Designing a nanobody against an MmcQ/YjbR family protein

The nanobody in this tutorial covers a surface of strands and adjoining loops, where charged side chains lie among aromatic and aliphatic ones. That surface belongs to a predicted DNA-binding protein of the MmcQ/YjbR family from Actinomycetes. All structures and binding outcomes here come from computation, with no experiment behind them.

Target sequence: MDAQKLQQIAGDCAADLPGTDLERRSAPDWDLYKVRGKVFLLMTDLPGHPVVILKADPDHAAALREQHSDITPGYHMNKTHWITVEGGGTVDEELVKELVVGSYRLVVDGLPRSLRPTGV

Starting nanobody: EVQLQASGGGLVQAGGSLRLSCAASRSVSDMLMHGWYRQAPGKQRELVASIWSDGAIKYPDSVKGRFAISRDNAENTVYLQMNSLKPEDTAVYYCNTVNGDFDEFWGQGTQVTVSS

The two are predicted to dock like this:
Amino acid sequence: MDAQKLQQIAGDCAADLPGTDLERRSAPDWDLYKVRGKVFLLMTDLPGHPVVILKADPDHAAALREQHSDITPGYHMNKTHWITVEGGGTVDEELVKELVVGSYRLVVDGLPRSLRPTGV
Amino acid sequence: EVQLQASGGGLVQAGGSLRLSCAASRSVSDMLMHGWYRQAPGKQRELVASIWSDGAIKYPDSVKGRFAISRDNAENTVYLQMNSLKPEDTAVYYCNTVNGDFDEFWGQGTQVTVSS
Repeated sequence: MDAQKLQQIAGDCAADLPGTDLERRSAPDWDLYKVRGKVFLLMTDLPGHPVVILKADPDHAAALREQHSDITPGYHMNKTHWITVEGGGTVDEELVKELVVGSYRLVVDGLPRSLRPTGV
Repeated sequence: EVQLQASGGGLVQAGGSLRLSCAASRSVSDMLMHGWYRQAPGKQRELVASIWSDGAIKYPDSVKGRFAISRDNAENTVYLQMNSLKPEDTAVYYCNTVNGDFDEFWGQGTQVTVSS
């Protein structure tokens, strides 16, 4: 899918998830989607093209990188737990949404039960 | 978990220099970014220096050429060398670090006061 559409789809999906806050940073430019202060989606153009950066289980992250040329280890992030999606390959809209929700769930599952957003 | 201790602040005359230190409780060689920020009374906290894992360094124009960030991984410490200090540099200075999961850790502030 187109890299510009990739960020739009990921951001729109993330924004609808319970308890999500968007923090926009400058110098350098990052869009950070957080739940209870923990980042689950980052978007940036810093590599010279639009990317989406998401958390995944290490085994799932490795499988995704083997299956998709447009999925690489997390840009500037922990390479075991984070992936970068660049677009222009085999990743489609449905997979992007799945990855965003998966990242959100991983982060929420790491929260104390009392801090989790309602309905999750 | 990383605990940060900022130190090296004090009173200095305009034109003077100070070196701030940000000591970490453990190794910081695997951190994504280290930053120095300042907050003057009645103002928002602003970035004054950052150093990234790939070696990139950023400064705002207000301090560029006067401030220098560096790190010493063997000592788990990040430094801010501040030269040619001006009264408008008066602020509480804070350091932070960001790990590979984008978790942010902040130190306590250290006061820098530049007299005219």

Residues are numbered sequentially along each chain, not by an antibody scheme, and CDR1, CDR2 and CDR3 are the nanobody's binding loops. Each design makes its swaps in the parent, meaning the best nanobody so far.

Design 1. The binder with D to G at position 54, in CDR2, is predicted to be comparable to the parent. The aspartate rests against target H76, whereas glycine only grazes it, so that contact seems to contribute little here. The starting nanobody remains the parent.

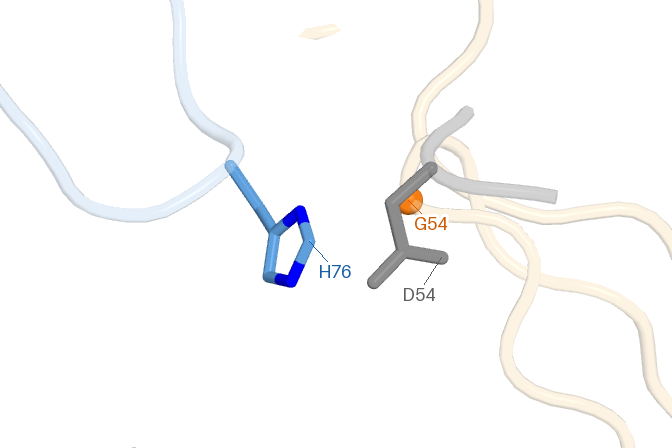
D to G at position 54 beside target H76, with the old side chain gray, the new one orange and the target blue. Throughout, dashed lines are the polar contacts of just the one model drawn; the text goes by what most predictions agree on, which may be fewer bonds.

Design 2. According to the prediction, the variant with D to P at position 101 and D to N at position 103 binds worse than the parent. In CDR3, binder D101 hydrogen-bonds to target W82, and binder D103 forms a salt bridge with target K38. Proline restricts the backbone and asparagine removes a charge, so either could be responsible. The variant cannot be placed reliably on the target and is dropped.

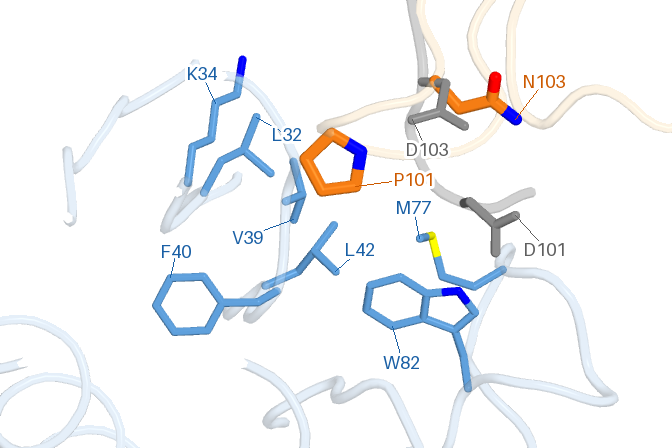
D to P at position 101 and D to N at position 103, overlaid on the parent's pose, with target residues including K34, M77 and W82.

Design 3. Built from the parent with D to F at position 103, this variant is modelled as the weaker binder. Its pose is uncertain, but phenylalanine cannot pair with the positive charge of target K38 as aspartate does, which is a likely cost. The aspartate stays.

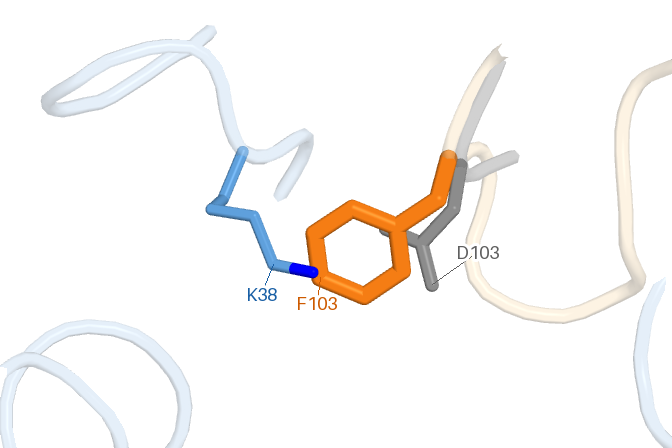
D to F at position 103, overlaid on the parent's pose near target K38.

Design 4. Swapping F to T at position 102, in CDR3, weakens predicted binding. The phenylalanine lies against target R25, L32, V39, L42 and M77, a mostly hydrophobic patch. Small, polar threonine probably leaves much of it uncovered, though no dependable pose shows this. The swap is discarded.

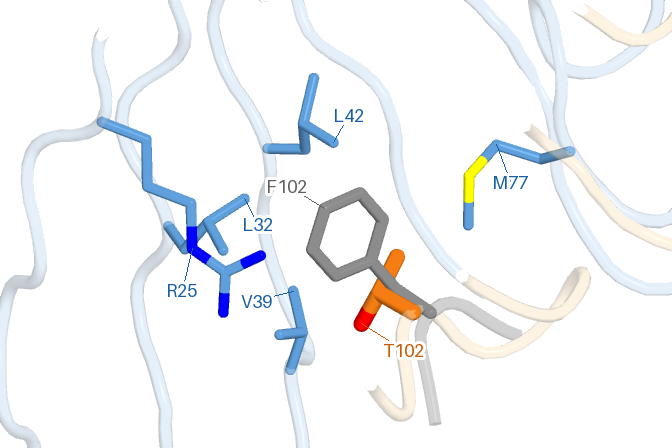
F to T at position 102 among target R25, L32, V39, L42 and M77.

Design 5. With D to P at position 54, binding is expected to stay level with the parent. Proline only brushes target H76, which the aspartate leans on, while binder F102 picks up a contact with target W30. Position 54 thus appears to accept both flexible glycine and rigid proline. The parent is unchanged.

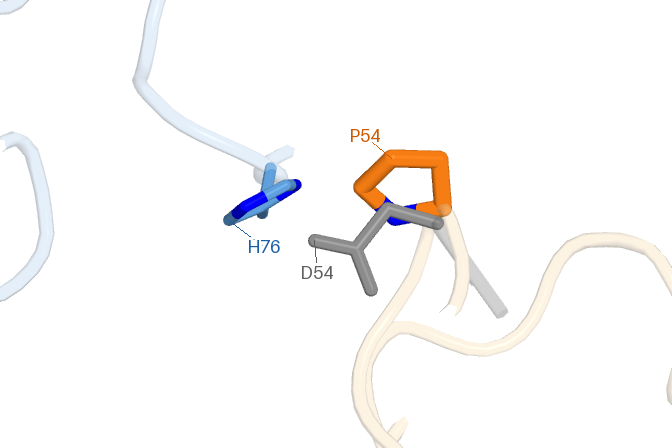
D to P at position 54 beside target H76.

Design 6. In the prediction, L to V at position 32 with G to F at position 100 seems to hurt binding. The parent's L32, in CDR1, touches target H76, and its G100, in CDR3, makes a backbone-to-backbone hydrogen bond with target N78. Valine has less reach and phenylalanine adds bulk, but the pose is unresolved and their effects cannot be separated. Neither is kept.

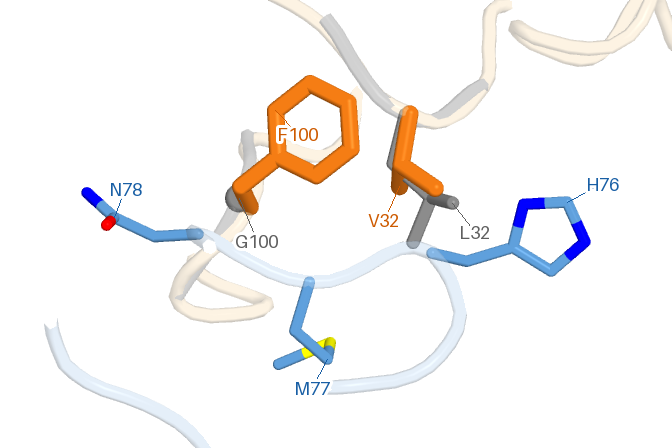
L to V at position 32 and G to F at position 100, overlaid on the parent's pose near target H76, M77 and N78.

Design 7. The binder with L to I at position 32 and W to F at position 52 is a stronger predicted hit than the parent. Isoleucine keeps the contact with target H76. In CDR2, phenylalanine retains tryptophan's contacts with target P28 and W30 and also reaches H76, while binder F102 gains target W30. The reshaped hydrophobic side chains may fit more snugly, though neither swap can be credited alone. This design becomes the parent.

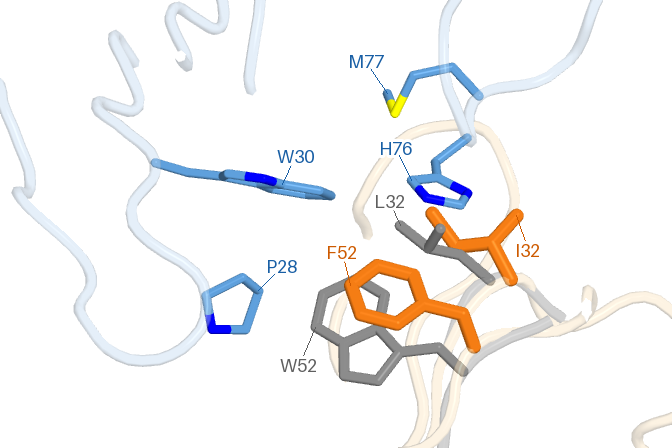
L to I at position 32 and W to F at position 52 with target P28, W30, H76 and M77.

Design 8. The variant with F to M at position 102 is computed to bind worse than the parent. Both side chains touch target W30, L32, V39, L42 and M77, so the contacts alone do not explain the loss. A flat, rigid ring may fill this patch better than a flexible chain. Phenylalanine stays.

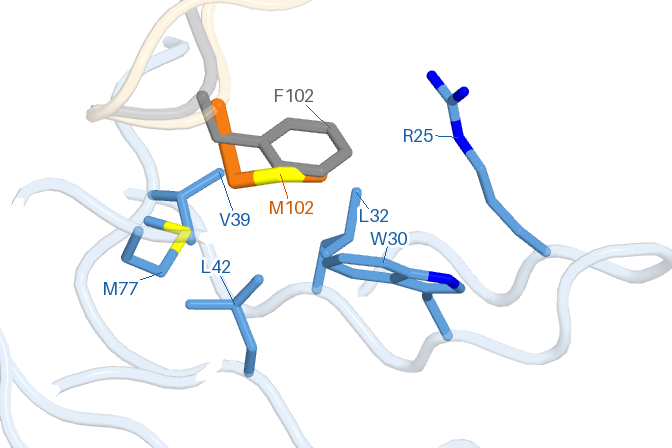
F to M at position 102 among target R25, W30, L32, V39, L42 and M77.

Design 9. Made from the parent with S to N at position 50, in CDR2, this variant is predicted to be neither stronger nor weaker. Both small polar residues merely skim target A27 and P28. Binder F52 loses its contact with target W30 at no evident cost. The swap is not carried forward.

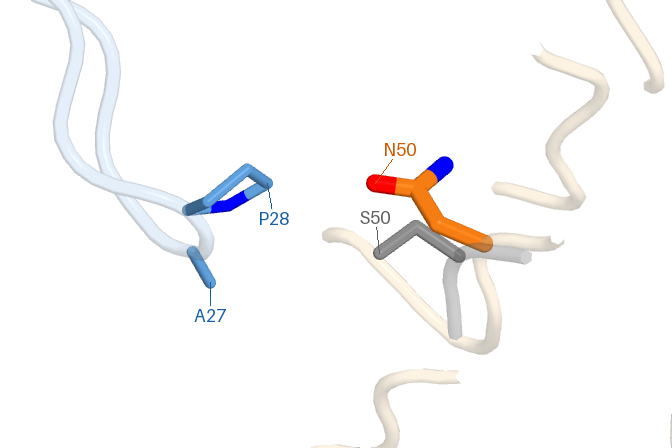
S to N at position 50 near target A27 and P28.

Design 10. Swapping N to D at position 99 and E to T at position 104 greatly weakens predicted binding. In the parent's CDR3, N99 has no lasting target contact, while E104 forms salt bridges with target R25 and K34 despite lying near the negative target E23. Losing those bridges is a plausible cause, but the pose is uncertain and the new charge at position 99 may also matter. Both swaps are dropped.

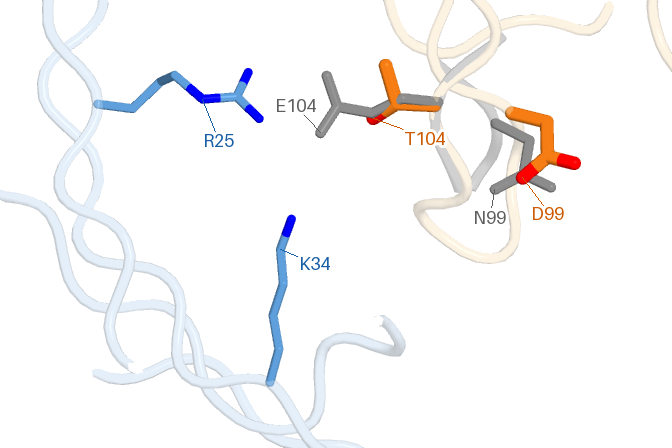
N to D at position 99 and E to T at position 104, overlaid on the parent's pose near target R25 and K34.

Design 11. With F to A at position 52 and G to L at position 100, binding is expected to fall far below the parent's. Alanine removes the ring that meets target P28, W30 and H76, and leucine adds bulk where the backbone bonds to target N78. Either could do harm, and no reliable pose emerges. The parent stands.

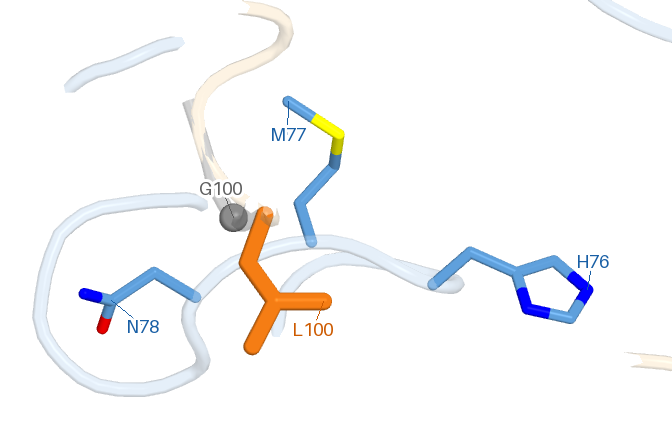
G to L at position 100 near target H76, M77 and N78.

Design 12. As modelled, I to N at position 32 with D to G at position 54 seems binding-neutral. Asparagine trades packing against target H76 for a hydrogen bond to its backbone, and glycine gives up an already faint touch on that histidine. Binder F52 loses target W30, while binder E104 no longer sits close to target E23. Gains and losses may cancel, and neither swap is adopted.

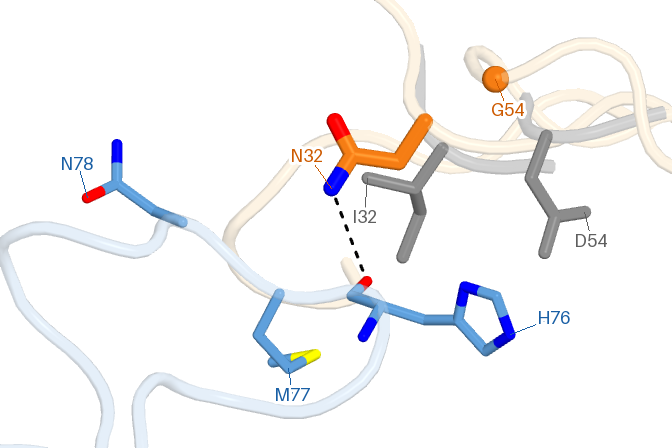
I to N at position 32 and D to G at position 54 near target H76, M77 and N78.

Design 13. The binder with D to N at position 101 and F to K at position 102 is a far weaker predicted hit than the parent. Lysine brings a charge to the hydrophobic patch around target V39 and L42, where burial would be costly. Asparagine may also alter the hydrogen bond to target W82. The variant has no trustworthy pose and is set aside.

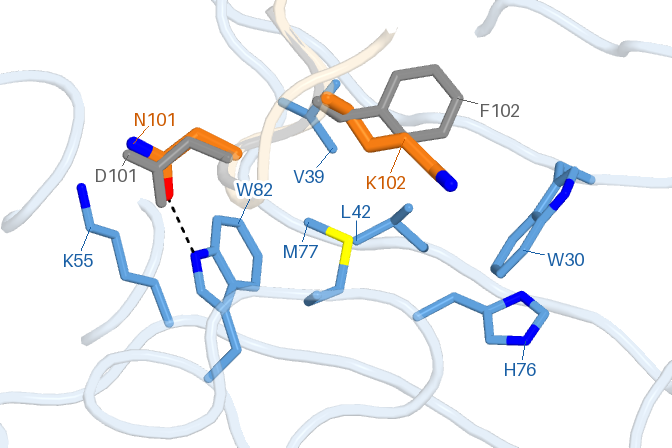
D to N at position 101 and F to K at position 102 with target residues including V39, L42, M77 and W82.

Design 14. According to the prediction, the variant with F to L at position 102 binds worse than the parent. Leucine is hydrophobic but lacks the broad ring that meets target W30, L32, V39, L42 and M77. Its placement is uncertain, yet together with methionine it suggests that hydrophobicity alone is not enough. Phenylalanine is retained.

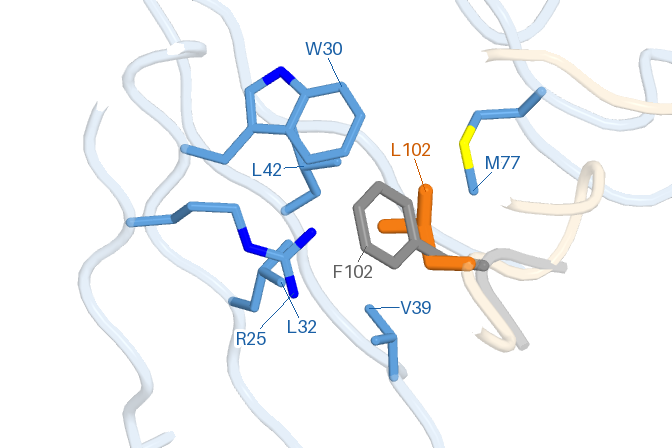
F to L at position 102 among target R25, W30, L32, V39, L42 and M77.

Design 15. Built with G to T at position 100, this variant is modelled as a weaker binder than the parent. With no settled pose, the fate of the backbone bond to target N78 is unknown. Glycine takes little room and allows unusual backbone angles, and the loop may need either property. Glycine stays.

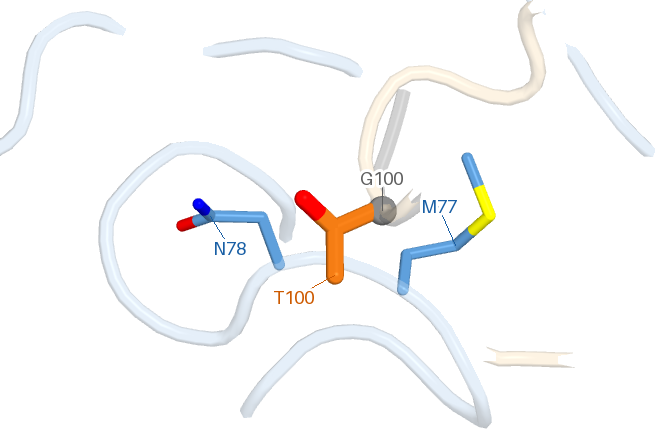
G to T at position 100, overlaid on the parent's pose near target M77 and N78.

Design 16. Swapping G to S at position 100 and D to Q at position 103 sharply weakens predicted binding. Serine adds a side chain near target N78, and neutral glutamine cannot keep the salt bridge with target K38. The pose is unresolved, but single swaps at each position suggest that both could contribute. Neither is kept.

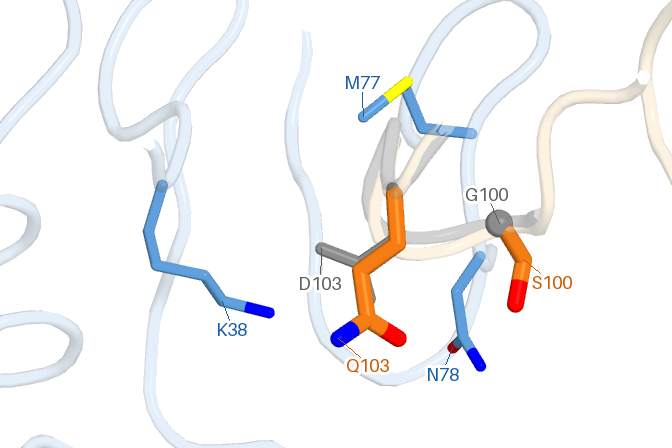
G to S at position 100 and D to Q at position 103, overlaid on the parent's pose near target K38, M77 and N78.

Design 17. With D to W at position 101, binding is expected to decrease relative to the parent. Tryptophan is much larger and lacks the oxygens with which aspartate can accept a hydrogen bond from target W82. Crowding or the missing bond could explain the result, though the variant cannot be placed with confidence. The swap is rejected.

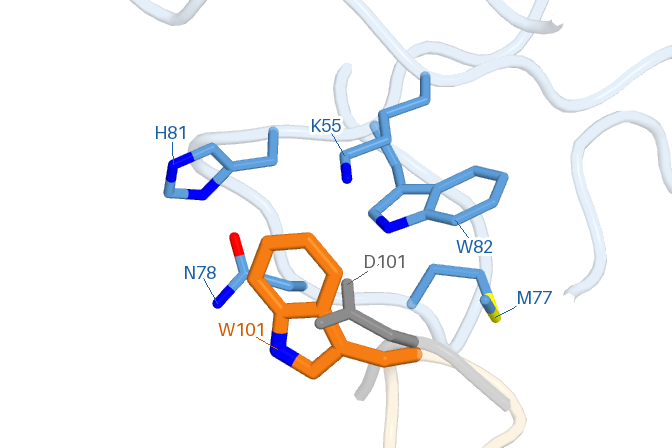
D to W at position 101 near target K55, M77, N78, H81 and W82.

Design 18. In the prediction, N to E at position 96 seems to help binding. The asparagine, at the base of CDR3, has no stable target contact, whereas the longer, negative glutamate forms a salt bridge with target R25. That arginine also gains a hydrogen bond from binder framework residue Y37 and packing from binder F102, so glutamate may hold it in a useful position. This design becomes the parent.

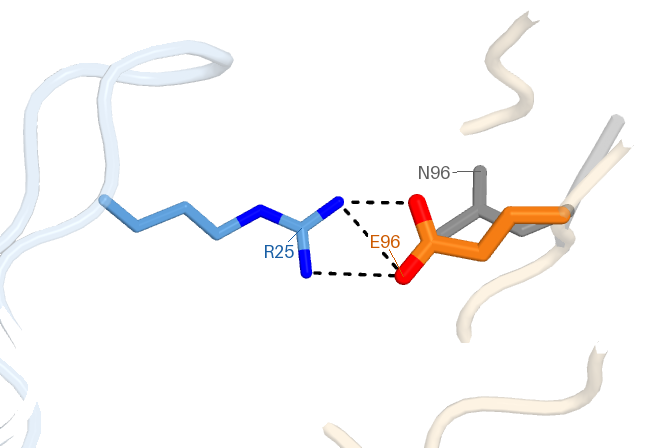
N to E at position 96 beside target R25.

Design 19. The binder with M to Y at position 33, in CDR1, is a far stronger predicted hit than the parent. Both residues lie against target P28, but aromatic rings tend to stack well on proline. Binder I32 now meets target M77, binder Y37 hydrogen-bonds to the backbone of target A27, and binder D54 hydrogen-bonds to target H76. Meanwhile binder G100 loses its bond to target N78, and binder F102 leaves target R25 and L32. The gain may therefore reflect a resettling of the wider interface. The swap is kept.

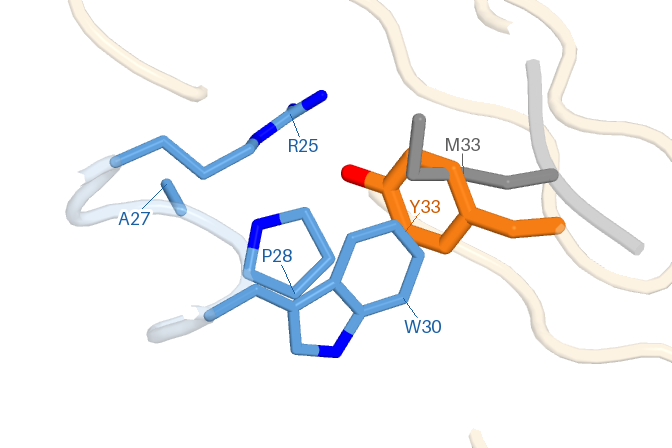
M to Y at position 33 with target R25, A27, P28 and W30.

Design 19 is the best overall, with a confidently modelled interface and far stronger predicted binding than the start. It carries L to I at position 32, M to Y at position 33, W to F at position 52 and N to E at position 96.

Final nanobody: EVQLQASGGGLVQAGGSLRLSCAASRSVSDMIYHGWYRQAPGKQRELVASIFSDGAIKYPDSVKGRFAISRDNAENTVYLQMNSLKPEDTAVYYCETVNGDFDEFWGQGTQVTVSS

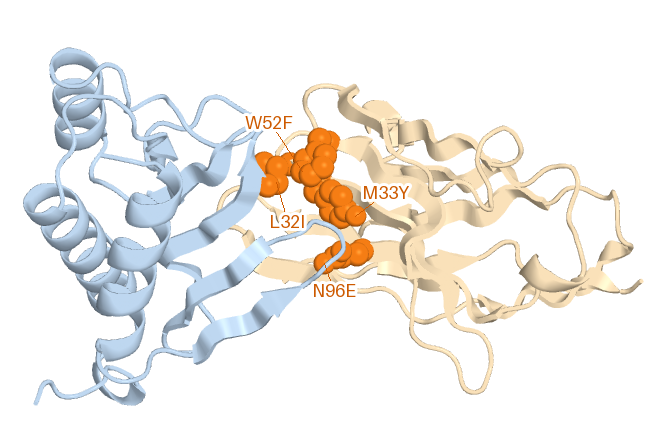
The whole final complex, with the target pale blue, the binder pale orange and side chains that differ from the start as orange spheres.

Against this target, the predictions favor aromatic rings supported by well-placed acids. Binder Y33 covers target P28, and binder F52 spans target P28, W30, Y75 and H76, accompanied by aliphatic binder I32 on target M77. Binder F102 ends up against target V39, L42, I53, Y75 and W82. Among the binder's acids, E96 pairs with target R25, D103 with target K38, and E104 with target R25 and K34, while binder D101 hydrogen-bonds to target W82.

The predictions also favor glycine at binder position 100, perhaps for its size or flexibility, since its backbone bond is absent from the best design. Positions 50 and 54 look tolerant, although the swaps at 54 predate its hydrogen bond to target H76. The changes to avoid, on this computed evidence, are replacing the ring at 102, adding a side chain at 100 and trading the acids at 101 or 103 for bulky aromatics. Removing the ring at 52 or the charge at 104 also looks unfavorable, though that inference rests only on paired swaps.